Mutating a minibinder against a bacterial mRNA interferase

The starting design is a 90-residue minibinder that lays its fourth and fifth helices, and the loop between them, across strands and loops of a bacterial mRNA interferase. Every verdict on binding comes from assessing a predicted interface, so structures and outcomes alike are computed, not measured.

Target sequence: MVTRFEIYFVEFDPTKGSENNKTRPGVILSPDEMNNALNTVIIAPLTSTLKNYPSRIDCKVESKKGQIALDQLRCVDKSRLKKRLAILSENEQTEVLEVLRQMFSK

Starting design: QSEEESFEIMKNGLVKGSNPEVKKKASKELDKFFEASPEEEKEIAKRIVKGLKGPESALEALVDGVFAAGDADLSPKTQRLIQALLDVLQ

Backbone model:
């Protein structure tokens, strides 16, 4: 069972121009009602390539600085969740929800 | 750009938080992984995790390595290293 705001090492499908999967941290953003009912989760990758985008949220994973890339949301099968790393802090969770609200509001 | 460059970036990231003795030993095992056949990779990955002082420290190192690589495309051998380490850490 996986829980919203948990961070996993995730095997993502190849991006444009790449034929190899990329394994990197990702944070589960789908609500637990969906997580419990479906074989998939909605997830955003974490990256160390820092950008000045409003869709990027500063975070720490294993005490290492990165960003949650909400501009790269993906639906992935739970089988791609390889290893649990951590859970977002309460402050990080609040920031994620506020940016998601802005991204999907009128 | 090369497969060797991709692997070296990951390798250096994996060991950067380790003391010099751990760094030297882990780097040697990582070099062996780069040259290894697929059949050898699992046993080398086990030695890497052990040399990084066990699963918790190795998981931290793996995050360091993946973050050192950033958004760059990973070579097939580097991807196999990540997967082999995760298989040991499961």
């Amino acid at each position: 069972m996986v829980t919203r705001f948990e961070i996993y090492f995730v095997e993502f499908d190849p991006t444009k121009g790449s034929e190899n999967n990329k394994t990197r941290p990702g944070v589960i953003l789908s609500p637990d009602e969906m997580n419990n009912a479906l074989n998939t989760v909605i997830i955003a990758p974490l990256t160390s390539t820092l950008k000045n985008y409003p869709s990027r949220i500063d975070c720490k994973v294993e005490s290492k600085k990165g960003q949650i890339a909400l501009d790269q949301l993906r639906c992935v099968d739970k089988s791609r969740l390889k290893k649990r790393l951590a859970i977002l802090s309460e402050n990080e969770q609040t920031e994620v929800l506020e940016v998601l609200r802005q991204m999907f509001s009128k | 750009q090369s497969e060797e460059e991709s692997f070296e970036i990951m390798k250096n990231g994996l060991v950067k938080g380790s003391n010099p003795e751990v760094k030297k030993k882990a780097s040697k095992e990582l070099d062996k992984f780069f040259e290894a056949s697929p059949e050898e990779e699992k046993e080398i990955a086990k030695r890497i995790v052990k040399g990084l002082k066990g699963p918790e420290s190795a998981l931290e190192a793996l995050v360091d390595g993946v973050f050192a690589a950033g958004d760059a495309d990973l070579s097939p051998k580097t991807q196999r290293l990540i997967q082999a380490l995760l298989d040991v850490l499961q």

On binder helix 4, L59, L62, V63 and V66 gather around target F9, while F67 lies against target P25, S48, V61 and K64. Binder D64, D71 and D73 form salt bridges with target K64, R24 and K22, respectively. From helix 5, I82 meets target T23, and L86 joins the cluster at F9. Each mutant is compared with the parent sequence, meaning the best design so far.

1. Binder L59, on helix 4, rests against target F9, K83 and L85; what does L59N do? The mutant scores below the parent sequence and is set aside. Asparagine only grazes target K83, which suggests that a small polar side chain cannot replace leucine on this largely nonpolar patch.

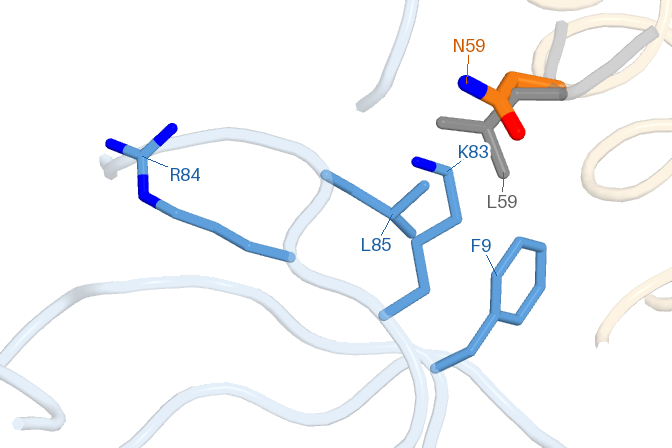
L59N is shown with the old side chain in gray, the new one in orange, and target F9, K83, R84 and L85 in blue. Each close-up shows one of several predicted models, with close polar atoms joined by dashes; the text counts only contacts that most of the models share.

2. How does I82V fare, given that binder I82 on helix 5 sits against target T23? Predicted affinity is about the same, and I82 stays. Valine still reaches T23, so the missing methyl group seems dispensable, although a backbone hydrogen bond between binder G70 and target R24 is lost.

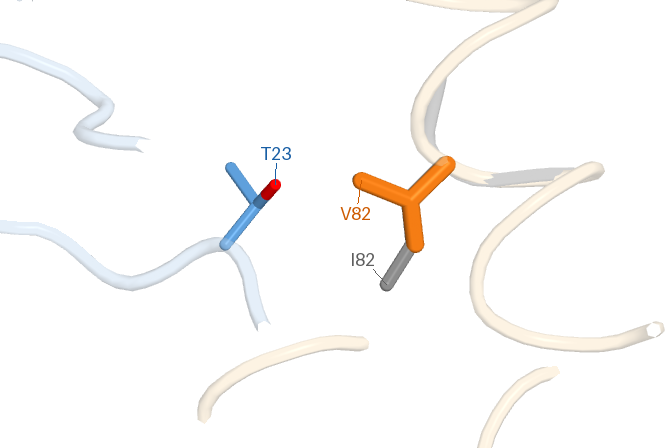
I82V is shown beside target T23.

3. Binder Q79, on helix 5, hydrogen-bonds to the backbone of target N21; what follows from Q79E? This mutant is expected to be a stronger binder and becomes the parent sequence. Glutamate hydrogen-bonds to the backbone of target T23 and forms a salt bridge with R24. The new charge pair probably outweighs the contacts lost elsewhere, those of binder V66 and G70 with target R24 and of binder F67 with target P25.

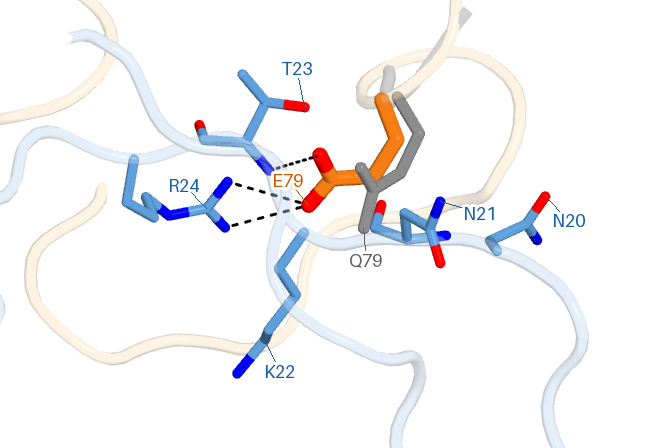
Q79E appears alongside target N20, N21, K22, T23 and R24.

4. What happens when I82Q puts an amide where the binder's isoleucine touches target T23? Predicted affinity is far lower, and the mutation is dropped. Glutamine keeps that contact and adds a hydrogen bond to the T23 backbone, but among other shifts, binder E79 loses its salt bridge with target R24. The added bond may not repay the cost of taking a polar group out of water and disturbing its neighbors.

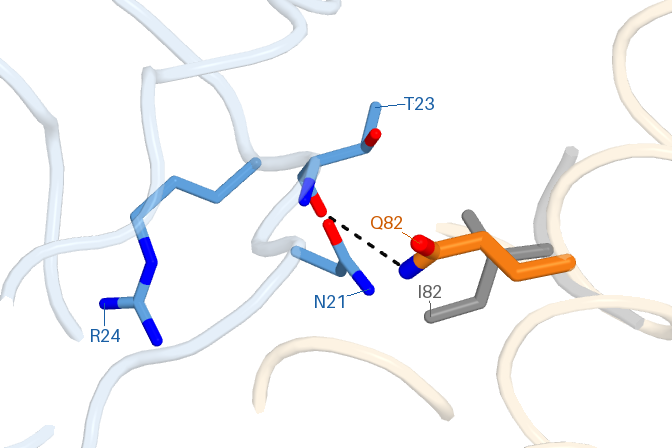
I82Q is drawn with target N21, T23 and R24.

5. Binder L86, on helix 5, contacts target F9 and K83; how does L86R compare? It scores far below the parent sequence, so leucine remains. No reliable bound arrangement emerges, leaving the new contacts unknown. A positive charge plausibly suits neither the nonpolar cluster nor the target lysines beside it.

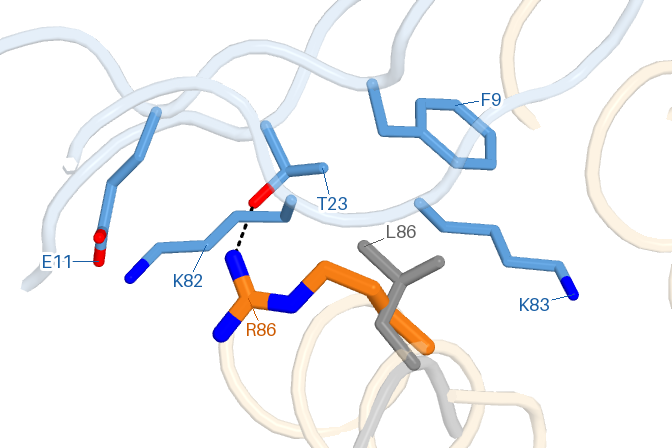
L86R is shown near target F9, E11, T23, K82 and K83.

6. I82Y replaces the binder's isoleucine against target T23 with an aromatic residue; what is the result? The mutant is expected to be a much weaker binder and is discarded. Its placement on the target is uncertain, so crowding is only a guess. Together, the valine, glutamine and tyrosine results suggest that this position prefers a compact, nonpolar side chain.

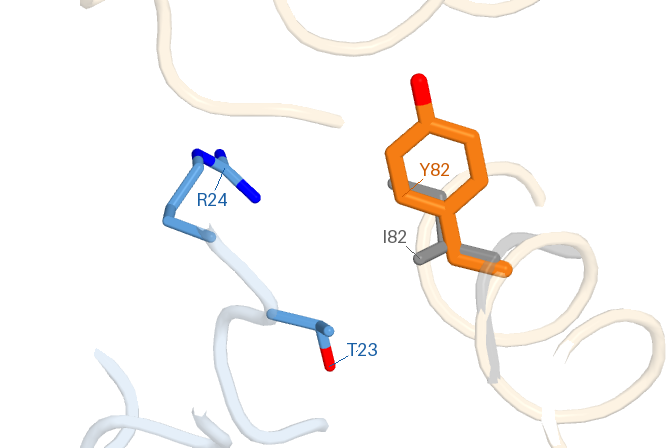
I82Y appears with target T23 and R24.

7. What does L86F do, exchanging the binder's leucine at target F9 and K83 for another hydrophobic residue? Predicted affinity is much lower, and L86 is again retained. The complex cannot be modelled with confidence. Since arginine also fares badly, size and shape probably matter here, and being hydrophobic is not enough.

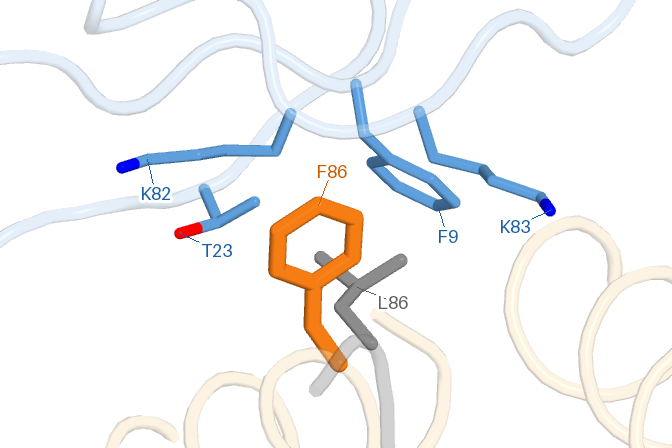
L86F is drawn with target F9, T23, K82 and K83.

8. Binder A72, in the loop between helices 4 and 5, only brushes target R24; how does A72P fare? It scores below the parent sequence and is not kept. Proline makes glancing contact with target K22 and R24, while binder D71 and P76 lose their packing against target T49 and N20, respectively. Its rigid ring may bend the loop into a less suitable shape.

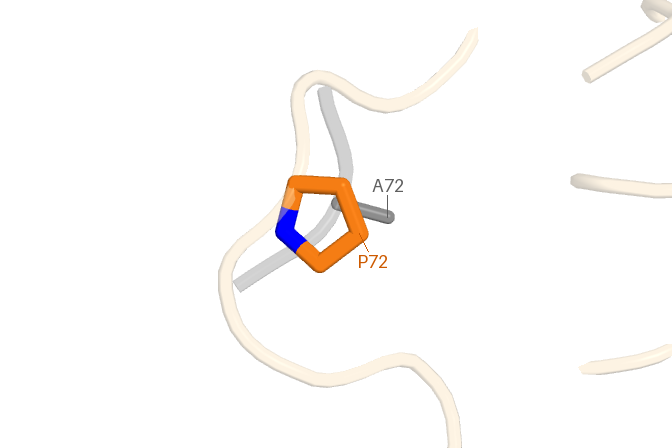
A72P is shown with no target residue close enough to draw.

9. In the same binder loop, L74 lightly touches target R24; what comes of L74V? The mutant scores about level with the parent sequence, which stays as it is. Valine settles against target K22, and target R24 trades its salt bridge with binder E79 for one with binder D71. These gains and losses may cancel.

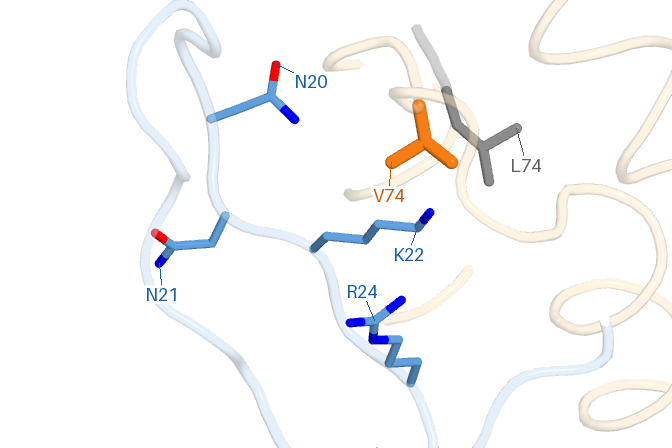
L74V appears beside target N20, N21, K22 and R24.

10. What if L59R puts a charge where the binder's leucine meets target F9, K83 and L85? A far weaker binder is expected, and the mutation is rejected. Arginine forms a salt bridge with target E62 and still touches L85, but no longer lies against F9 or K83. As with asparagine, lost nonpolar packing is the likely cost, and the charge pair does not appear to cover it.

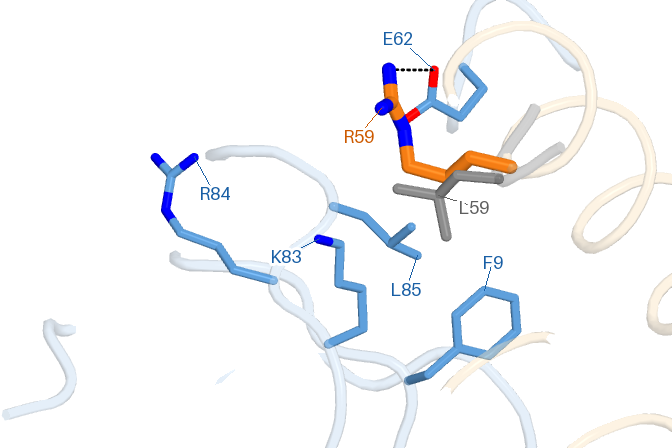
L59R is shown among target F9, E62, K83, R84 and L85.

11. Binder Q83, on helix 5, skims target E11, T23 and K82; what is the effect of Q83S? Predicted affinity is essentially unchanged, and Q83 stays. Serine retains only a faint contact with target T23. Neither side chain engages the target closely, so this position probably contributes little.

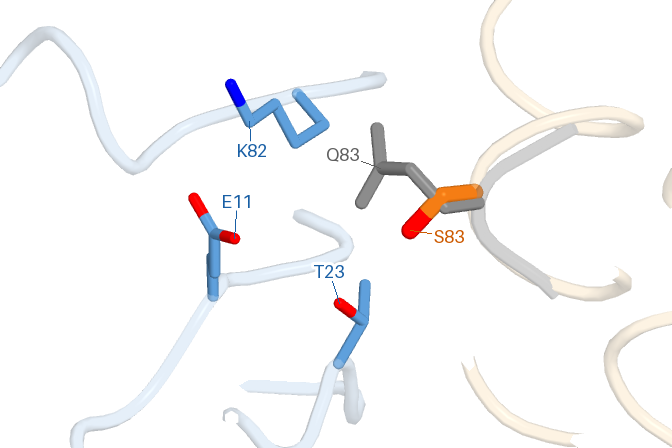
Q83S is drawn with target E11, T23 and K82.

12. In the parent sequence, V63 on helix 4 nestles against target F9, V61, E62 and L85; how does V63Y compare? This mutant scores below its parent and is dropped. Tyrosine keeps those partners and adds target P25 and K64, so its own contacts do not explain the result. It may crowd binder F67, which leaves target V61 and meets T47, K65 and G66.

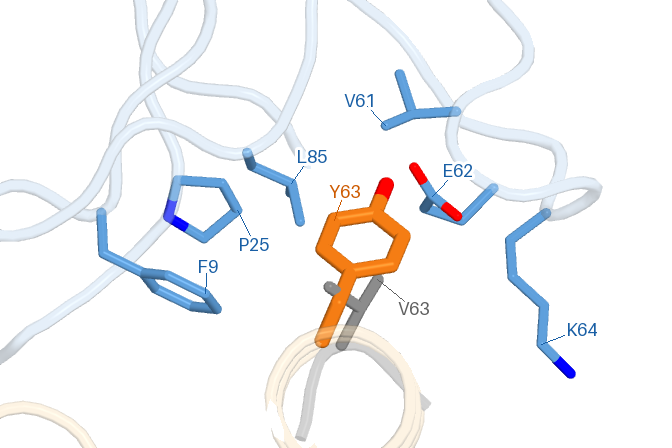
V63Y appears among target F9, P25, V61, E62, K64 and L85.

13. Binder F67, on helix 4, touches target S48, V61 and K64 and makes a backbone hydrogen bond to S48; what does F67W bring? Predicted affinity is higher, and the mutation is carried forward, making Q79E+F67W the parent sequence. Tryptophan keeps those contacts, adds target P25, L46, T47, K65 and G66, and hydrogen-bonds to the K65 backbone, although binder V63 loses touch with target V61. The larger ring system probably fills this site better, and it offers an NH donor that phenylalanine lacks.

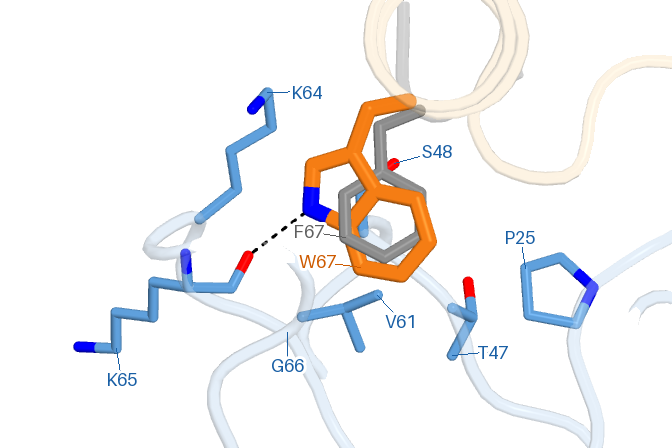
F67W is shown with target P25, T47, S48, V61, K64, K65 and G66.

14. The binder's C-terminal Q90 hydrogen-bonds to the backbone of target K82; what happens with Q90A? The two sequences score about the same, so Q90 is retained. Alanine makes no lasting contact with the target. The lost bond seems to be worth little, perhaps because a chain end is mobile and water can take its place.

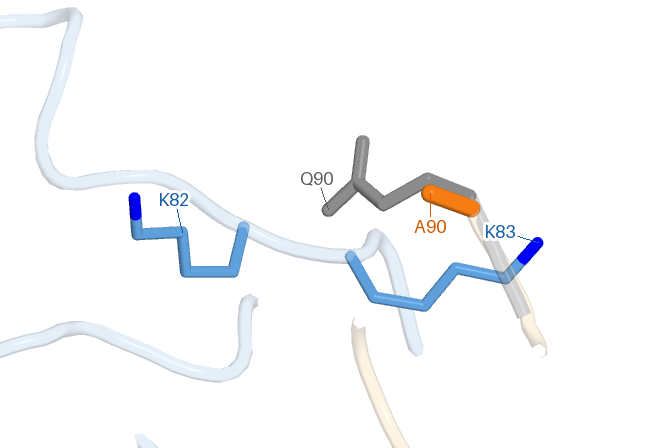
Q90A appears beside target K82 and K83.

15. Binder L62, on helix 4, leans on target F9; how does L62K fare? It scores far below the parent sequence and is discarded. The prediction gives no dependable binding position from which to read contacts. A likely explanation is that lysine brings a charge into the hydrophobic cluster around target F9.

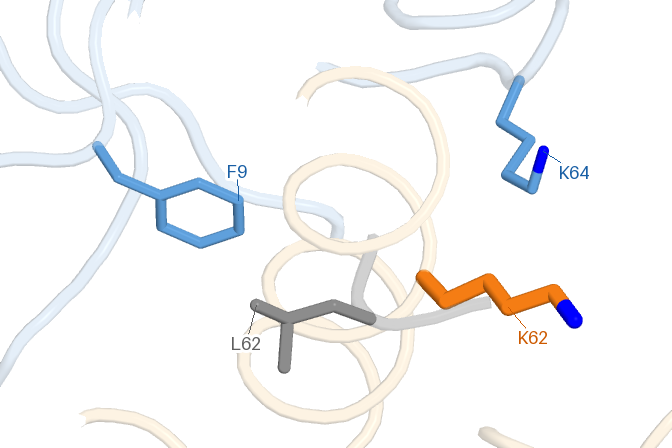
L62K is laid onto the earlier design's pose, with target F9 and K64 drawn.

16. Binder E79 pairs with target R24 and hydrogen-bonds to the T23 backbone; what does E79N do? The mutant is expected to be a weaker binder, so glutamate stays. Asparagine hydrogen-bonds to the backbones of target N21 and T23 but cannot form the salt bridge, and binder W67 and L74 lose packing against target K65 and R24, respectively. Both neutral amides tried here score below glutamate, which points to the value of its charge.

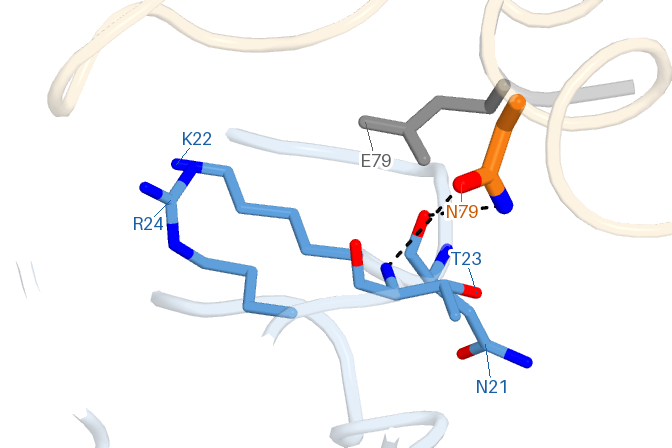
E79N is drawn with target N21, K22, T23 and R24.

The best design overall is Q79E+F67W. It scores far above the starting design, and its interface is predicted with confidence.

Final design: QSEEESFEIMKNGLVKGSNPEVKKKASKELDKFFEASPEEEKEIAKRIVKGLKGPESALEALVDGVWAAGDADLSPKTERLIQALLDVLQ

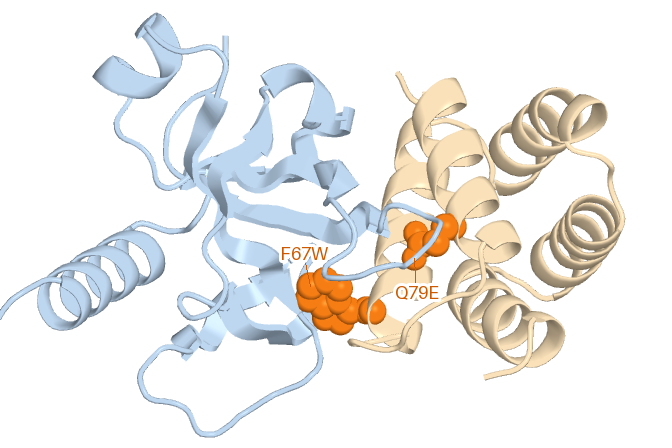
The whole final complex is shown with the target in pale blue, the binder in pale orange, and the Q79E+F67W side chains as orange spheres.

For this target, the predictions favor a binder that surrounds target F9 with aliphatic side chains, here L59, L62, V63, V66 and L86. They also favor tryptophan at binder position 67, reaching target P25, L46 to S48 and K64 to G66, and glutamate at position 79, facing target R24. Position 82, against target T23, is best kept compact and nonpolar, with isoleucine and valine about equal. Binder positions 74, 83 and 90 tolerate the smaller residues tried.

The changes to avoid in the binder are polar or charged residues at 59, 62, 82 and 86, aromatic rings at 63, 82 and 86, and proline at 72. An extra hydrogen bond, salt bridge or ring does not by itself raise predicted affinity; it appears to help only where it fits the site and leaves the nonpolar cluster intact.